Interviewer: An aspartate sits in a loop of this target, right beside an arginine. What protein is it part of, and what faces it?

Designer: It belongs to a bacterial FeS cluster biogenesis domain-containing protein, and it faces an antibody Fv. All the structures and binding outcomes here are a model's predictions, not measurements.

Interviewer: Here are the sequences, numbered sequentially along each chain.

Target: MHIQFTDEAGKLLDGLMADSGRSVLRLEYDTDDCGCGVHGVPLMRLDDKTDPADMHVESDRYTVVMNGEQSLFFRKNMTVEVFKGAFRLKSDEGILNPVISVKQVKEKAEVL

Starting antibody: VH: QVQLVQSGAEVKKPGASVKVSCKASGYTFTRSTMHWVRQAPGQGLEWIGKINPSDGNTHFNQKFEDRATLTVDRSTSTVYMELSSLRSEDTAVYYCAKQDNNALDYWGQGTTVTVSS VL: DIQMTQSPSSLSASVGDRVTITCRTSGNIVNQLAWYQQKPGKAPKLLIYNAKYLEDAVPSRFSGSGSGTDYTLTISSLQPEDFATYYCQHHDALSSTFGGGTKVEIK

Predicted complex (target, then binder):
């Protein structure tokens, strides 16, 4: 499993990592809001560490990890790009998530 | 086993161009960015630029942006670096290097380019 | 662009000495820094990636440390084969910069 980043995505991620001091990218499959358990969205967020149980996704640029049990929700070849100020996660088979907001990538949990 | 094999030494006159090849093997060519770095005699390392073999996108050190060109041939897993309008200051060893973990983990053997009148 | 200041430019040391080389950056690079060794007539060899991780087959006497704008390569006990020139390098999405190098010579 491999992930690459466009120049624009890399530039934006470098800035977010410098601002936060977090340099690990965690791929996640979020099912929380559907209530049915069969729908969810692939997400990406910053993290400050890896866990021993993490599955590593190959990248020539960043440390990218995920829960290996969620790997079936992702694809063999993926690209992260920027579209209209947000991240877009694509694969060789189509778009996995058309909008991953910068706010979501930066924040683990925030309640107003 | 990763290998980067570069073309042979070149002797050029000022104002000419040089094109150096770097043939990659032992990994998936399109999954790793390729960099070019040079070293003038007795000097440090100087980054020229990089190319993503999957889409052909390039970035250059501003110093070389007007004179350097990077291209790929995916069918032969080969990257080319062309430097035009050569000057004596361009005399150097030119290296290709493969990116991994945001670093340059494998280097070519180097190509000596000599620019003299 | 990130500017890289590597120091010292050269040093003399004896076998068994502890050697420390520093790289200072003009802005926070979040450990996006590598260290290389180069011997005369040879291509550079990667030692350390992401500031602190040892490349495969590199001896454990080499270590990297630092954060933010200040980074250090340490050789805990200098060996005869360690007399070489060392470089730091920063990579980002659009560019890369090498430090000026540190020549380590036998005393």
């Amino acid at each position: 499993m491999h992930i690459q980043f466009t120049d624009e995505a890399g530039k934006l991620l470098d800035g977010l990592m410098a601002d936060s001091g977090r340099s690990v990218l965690r791929l996640e499959y979020d099912t929380d809001d559907c209530g049915c358990g069969v729908h969810g969205v692939p997400l990406m967020r910053l993290d400050d560490k890896t866990d021993p149980a993490d599955m590593h996704v190959e990248s020539d640029r960043y440390t990218v990890v995920m829960n290996g049990e969620q790997s079936l929700f992702f694809r063999k070849n993926m690209t992260v790009e920027v579209f209209k100020g947000a991240f877009r996660l694509k694969s060789d088979e189509g778009i996995l998530n058309p909008v991953i907001s910068v706010k979501q990538v930066k924040e683990k949990a925030e309640v107003l | 086993q990763v290998q980067l094999v570069q073309s042979g030494a070149e002797v050029k006159k000022p104002g000419a161009s040089v094109k150096v090849s770097c043939k990659a093997s032992g990994y998936t060519f399109t999954r790793s960015t390729m960099h070019w770095v040079r070293q003038a005699p007795g000097q440090g390392l100087e980054w020229i630029g990089k190319i993503n073999p999957s889409d052909g996108n390039t970035h250059f050190n501003q110093k070389f942006e007007d004179r350097a060109t990077l291209t790929v041939d995916r069918s032969t897993s080969t990257v080319y670096m062309e430097l035009s309008s050569l000057r004596s200051e361009d005399t150097a060893v030119y290296y290709c290097a493969k990116q991994d973990n945001n670093a340059l983990d494998y280097w070519g053997q180097g190509t000596t380019v000599t620019v003299s009148s | 662009d990130i500017q890289m200041t590597q120091s010292p430019s050269s040093l003399s040391a004896s076998v068994g000495d502890r050697v420390t080389i520093t790289c200072r950056t003009s802005g926070n690079i979040v450990n996006q820094l590598a260290w290389y060794q180069q011997k005369p007539g040879k291509a550079p060899k990667l030692l350390i990636y992401n500031a602190k991780y040892l490349e495969d087959a590199v001896p454990s006497r080499f270590s990297g440390s630092g954060s933010g704008t200040d980074y250090t390569l340490t050789i805990s006990s200098l060996q005869p084969e360690d007399f070489a020139t060392y470089y730091c390098q920063h990579h980002d999405a659009l560019s890369s910069t090498f430090g000026g190098g540190t020549k380590v010579e036998i005393k």

Each variant is compared with the current lead, initially this antibody. How would you characterise binding with heavy Thr33 to Ile?

Designer: It is predicted to be severely impaired. Thr33, in CDR-H1, hydrogen bonds to that loop aspartate, the target's Asp60, through both backbone and side chain. With isoleucine, the model finds no convincing binding position. Replacing a hydroxyl with bulkier hydrocarbon probably sits badly beside the carboxylate.

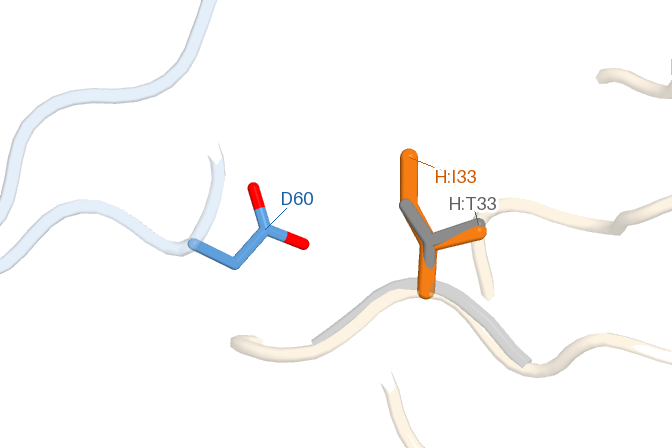
Heavy Thr33 to Ile is laid onto the earlier pose near target Asp60, with the old side chain gray, the new one orange and target residues blue. The close-ups each come from a single predicted structure, whose polar contacts are dashed; the text follows the consensus of the predictions, so the two can differ.

Interviewer: With heavy Ser54 to Glu and light Leu94 to Tyr, would the complex be more or less stable?

Designer: Far less stable, by prediction. Ser54 in CDR-H2 hydrogen bonds to the target's Gln4, and Leu94 in CDR-L3 rests against its Lys11. Both replacements are larger and might crowd those partners, but the variant has no reliable pose, and either could be responsible.

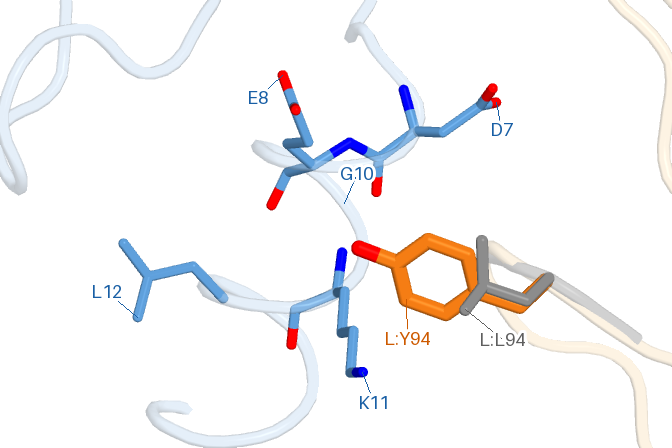
Light Leu94 to Tyr is overlaid on the earlier pose near target Asp7, Gly10 and Lys11.

Interviewer: Could heavy Ser54 to Gly with light Val30 to Asp boost binding?

Designer: No, predicted binding falls sharply, and the docking becomes uncertain. Glycine lacks the hydroxyl that reaches target Gln4. Val30, in CDR-L1, lies against Met17 and Ala18 on a target helix, where aspartate would bring charge to a nonpolar patch. Both changes could hurt.

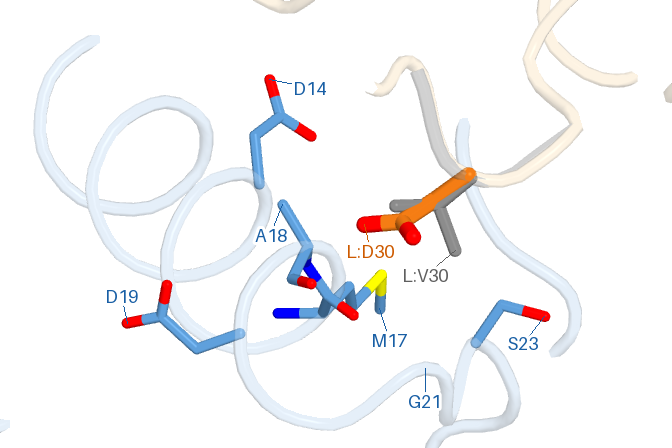
Light Val30 to Asp is overlaid on the earlier pose near target Asp14, Met17 and Ala18.

Interviewer: Would you expect light Val30 to Gln to loosen the antibody's hold?

Designer: Yes, the modelled hold loosens greatly. Valine's fit against target Met17 and Ala18 gives way to no dependable pose at all. This mutation comes alone and adds no charge, suggesting that the patch prefers a compact hydrophobic partner to a polar one.

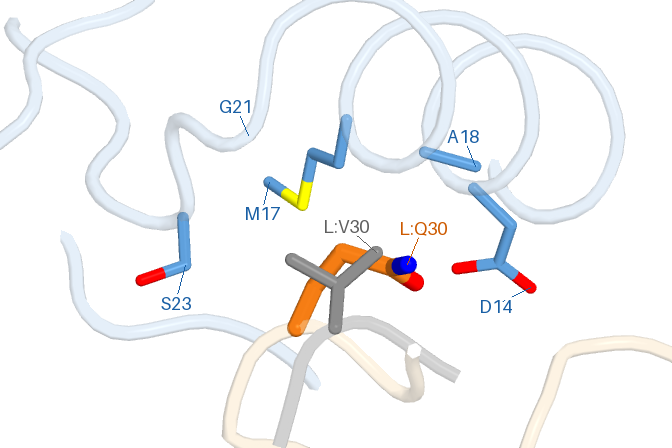
Light Val30 to Gln is shown with target Met17, Ala18 and Gly21.

Interviewer: What happens if we go with heavy Thr33 to Ala and light Ala93 to Thr?

Designer: Predicted binding gets much weaker, with no trustworthy complex. Heavy position 33 loses its hydroxyl for target Asp60. Light Ala93, in CDR-L3, nestles against target Gly10 and Lys11 while its backbone bonds to Asp14, so a branched threonine may not fit. The two effects can't be separated.

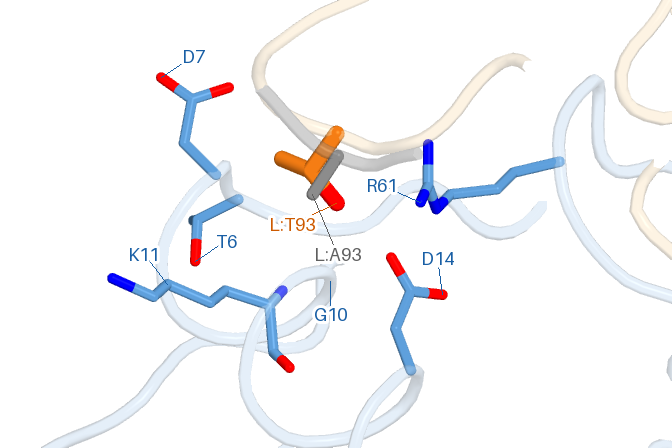
Light Ala93 to Thr is overlaid on the earlier pose near target Gly10, Lys11 and Asp14.

Interviewer: How would you describe the effect of heavy Asp100 to Gly?

Designer: Predicted binding is essentially unchanged, and the starting design remains the current lead. Asp100, in CDR-H3, only grazes target Ser59 and Asp60, and glycine still brushes Asp60, so the aspartate seems to contribute little. Heavy Thr33 loses its side-chain bond to Asp60 without evident cost, so isoleucine's trouble there may involve more than a missing hydroxyl.

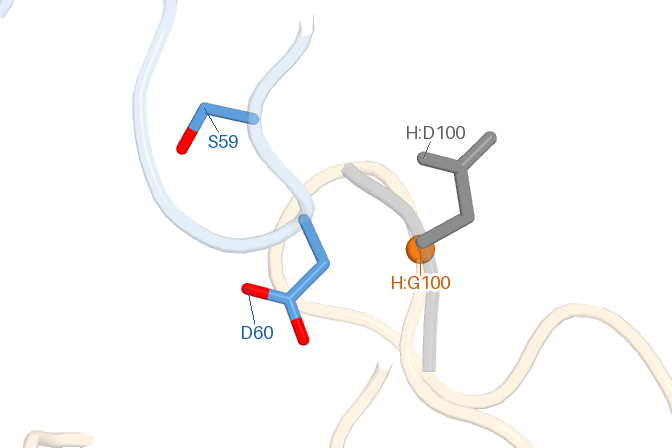
Heavy Asp100 to Gly is shown with target Ser59 and Asp60.

Interviewer: Is the complex more or less stable with heavy Asn102 to Gly and light Asp92 to Pro?

Designer: More stable in the model, and this becomes the current lead. In CDR-H3, glycine gives up asparagine's contact with target Arg61 but keeps the backbone bond to Asp60. In CDR-L3, proline loses a backbone bond to Arg61 and only skims that residue and Asp14.

Around them, heavy Asn101 gains a backbone bond to target Ser59, light Ala93 meets Arg61 and light Leu94 meets Asp7, although heavy Arg31 and light Asn28 lose bonds to His2 and Ala18 respectively. Perhaps the loops settle better, or removing a negative charge near Asp14 helps. Neither mutation can take sole credit.

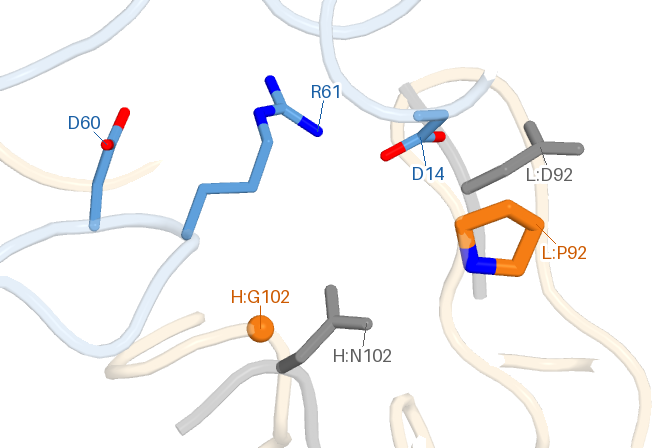
Heavy Asn102 to Gly and light Asp92 to Pro are shown with target Asp14, Asp60 and Arg61.

Interviewer: Might heavy Asn101 to Ser with light Ala93 to Gly strengthen binding?

Designer: No, it is expected to weaken considerably. Ser101 keeps the backbone bond to target Ser59 and adds another through its hydroxyl. Gly93 keeps the bond to target Asp14, but loses the packing against Gly10 and Arg61 and the backbone bond to Arg61. I suspect the missing methyl group, though serine could share the blame.

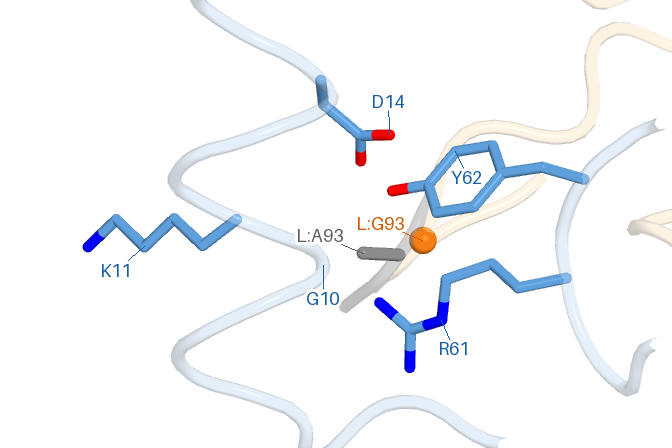
Light Ala93 to Gly is shown with target Gly10, Asp14 and Arg61.

Interviewer: Would heavy Asp100 to Glu loosen the hold?

Designer: No, the predicted hold tightens, making this the current lead. Where aspartate hardly reaches the target, glutamate hydrogen bonds to its His2. Light Tyr53 also comes to rest on target Thr63. The extra length apparently pays, even though it brings the carboxylate near the target's similarly charged Glu58.

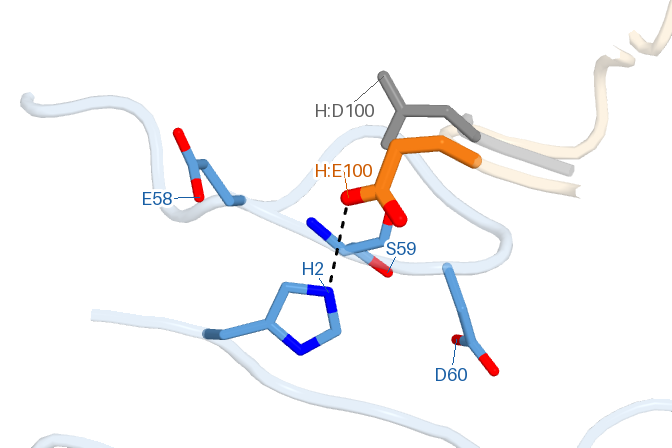
Heavy Asp100 to Glu is shown with target His2, Glu58, Ser59 and Asp60.

Interviewer: What if we go with heavy Arg31 to Phe and heavy Glu100 to Leu?

Designer: Computed binding improves, and both mutations carry forward into the current lead. In CDR-H1, phenylalanine keeps arginine's contact with target His2 but gives up a hydrogen bond to Asn77. Leucine loses the His2 bond and only brushes target residues 58 to 60, but it removes the like charge beside Glu58.

Heavy Thr33 regains its bonds to target Asp60, and heavy Ser54 its bond to Gln4, while heavy Lys50 loses a salt bridge to Asp7. An aromatic ring against histidine and less repulsion are both plausible benefits, but their shares are unknown.

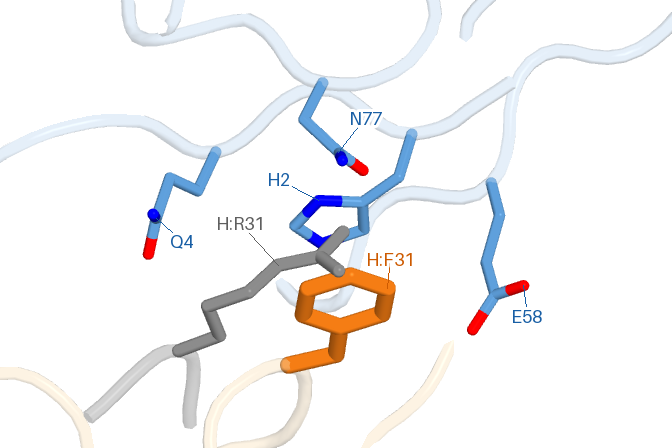
Heavy Arg31 to Phe is shown with target His2, Gln4, Glu58 and Asn77.

Interviewer: How would you characterise binding with light Ala93 to Arg?

Designer: It is impaired in the prediction. Arginine lies against target Gly10, Lys11 and Arg61, but alanine's backbone bonds to Asp14 and Arg61 disappear, and the new positive charge sits close to Arg61. Although heavy Gln99 gains bonds to target Asp60, CDR-H2 loses its bonds to Gln4 and Asp7. Bulk and repulsion probably shift the whole fit.

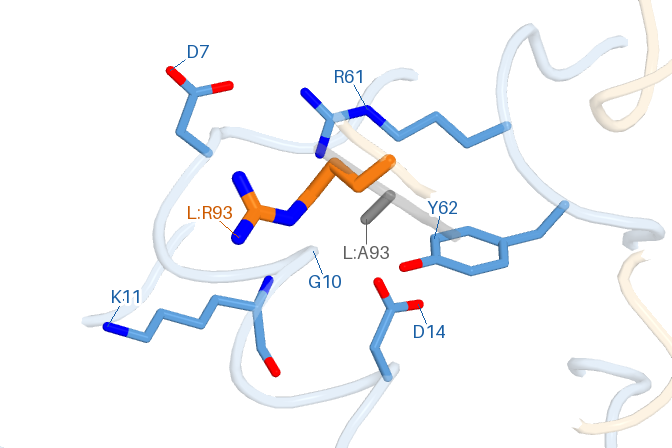
Light Ala93 to Arg is shown with target Gly10, Lys11, Asp14 and Arg61.

Interviewer: Would heavy Gln99 to Asn with light Ala93 to Lys make the complex more or less stable?

Designer: Much less stable, according to the model, which cannot place the antibody with confidence. Gln99, in CDR-H3, leans on target Asp60, and the shorter asparagine may fall short. Lysine could repeat arginine's problem beside target Arg61, but this pair doesn't isolate it.

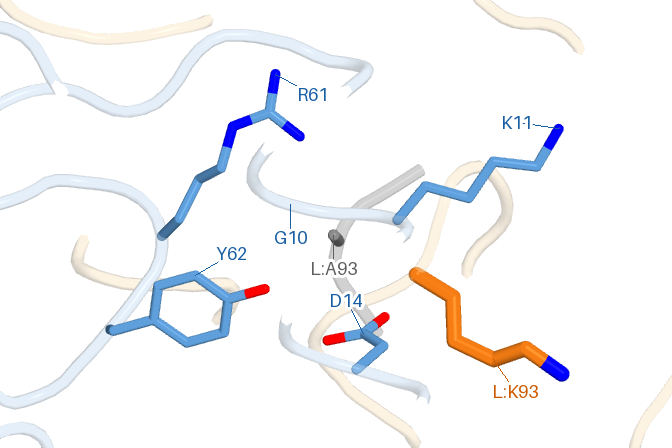
Light Ala93 to Lys is overlaid on the earlier pose near target Gly10, Lys11 and Arg61.

Interviewer: Could heavy Leu100 to Phe with light Asn31 to Ile boost binding?

Designer: No, the prediction is a large drop. Phe100 stays as peripheral as leucine, skimming target Ser59 and Asp60. In CDR-L1, Ile31 presses against target Ser23, which asparagine only grazes. Light Val30 and Asn50 lose their hydrogen bonds to Ser23, so isoleucine may disturb that polar edge. Other bonds appear, however, and the contacts don't fully explain so large a loss.

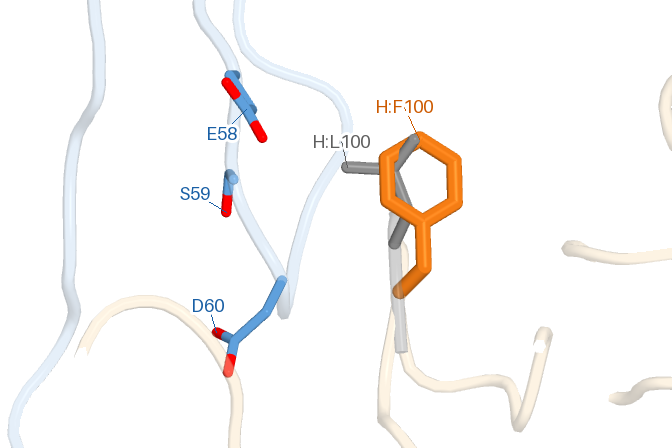
Heavy Leu100 to Phe is shown with target Glu58, Ser59 and Asp60.

Interviewer: Would you expect heavy Phe31 to Ser with heavy Gln99 to Tyr to loosen the hold?

Designer: Yes, the predicted hold is far looser, and no credible pose emerges. Serine offers target His2 much less surface than phenylalanine does, while tyrosine puts a large ring where glutamine meets target Asp60. Lost packing, crowding or both could account for it.

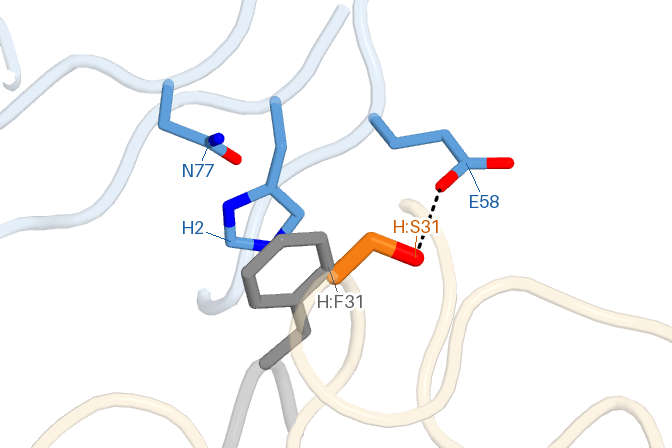
Heavy Phe31 to Ser is shown with target His2, Glu58 and Asn77.

Interviewer: What happens with heavy Phe31 to Asp and light Pro92 to Asp?

Designer: Modelled binding gets far weaker, leaving the arrangement unresolved. Heavy position 31 trades its ring against target His2 for a negative charge near Glu58. Light position 92, where proline just brushes target Asp14, reverts to its original acid. Repulsion is conceivable at both places, though the starting design docks with Asp92 present.

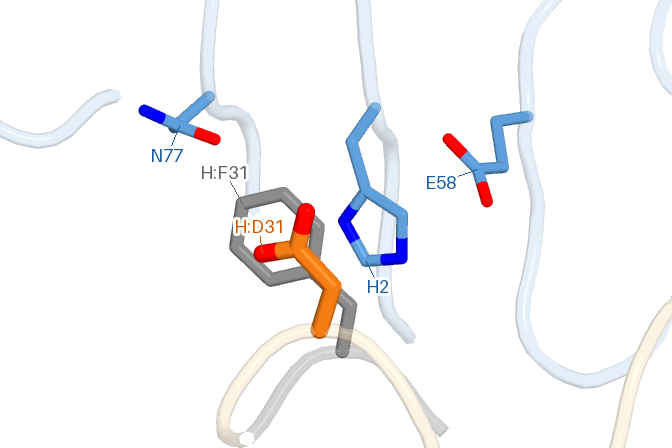
Heavy Phe31 to Asp is shown with target His2, Glu58 and Asn77.

Interviewer: How would you describe binding with heavy Gly102 to Arg and light Ala93 to Trp?

Designer: It is predicted to be badly impaired, without a reliable pose. Gly102 bonds backbone to backbone with target Asp60 and Arg61, and Ala93 sits close against target Gly10. Either large replacement could obstruct that approach, and arginine also adds positive charge near Arg61.

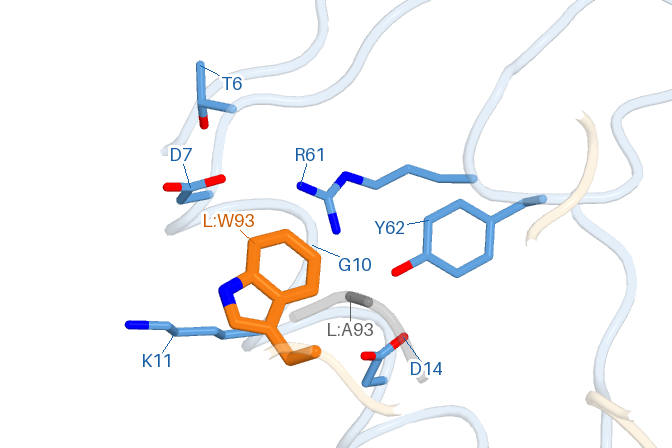
Light Ala93 to Trp is overlaid on the earlier pose near target Gly10, Asp14 and Arg61.

Interviewer: Which design comes out best overall?

Designer: The one with heavy Arg31 to Phe, Asp100 to Leu and Asn102 to Gly, plus light Asp92 to Pro. Its interface is confidently modelled, and it is predicted to bind far better than the start.

Its sequence is: VH: QVQLVQSGAEVKKPGASVKVSCKASGYTFTFSTMHWVRQAPGQGLEWIGKINPSDGNTHFNQKFEDRATLTVDRSTSTVYMELSSLRSEDTAVYYCAKQLNGALDYWGQGTTVTVSS VL: DIQMTQSPSSLSASVGDRVTITCRTSGNIVNQLAWYQQKPGKAPKLLIYNAKYLEDAVPSRFSGSGSGTDYTLTISSLQPEDFATYYCQHHPALSSTFGGGTKVEIK

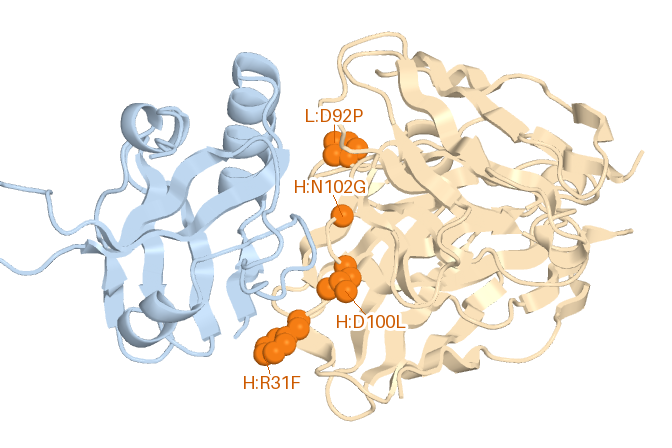
The final complex shows the target in pale blue, the antibody in pale orange and side chains that differ from the start as orange spheres.

Interviewer: So what does this target want from a binder?

Designer: The predictions favor a close fit to its Ser59, Asp60 and Arg61 loop, with backbone bonds from heavy Asn101 and Gly102, a small polar heavy Thr33, and heavy Gln99 alongside. On the target's helical face, they favor a compact hydrophobic light Val30 against Met17 and Ala18, and a small light Ala93 against Gly10, its backbone bonding to Asp14 and Arg61.

Polar heavy Ser54, Asn57 and His59 supply bonds to target Gln4 and Asp7. Heavy Phe31 against target His2 is favored together with heavy Leu100, as is light Pro92 with heavy Gly102, though only as pairs.

The predictions argue against polar residues at light 30, hydrophobic bulk at heavy 33, and large or positive side chains at light 93. They also caution against simply adding hydrogen bonds, since a variant can gain some and still fit worse.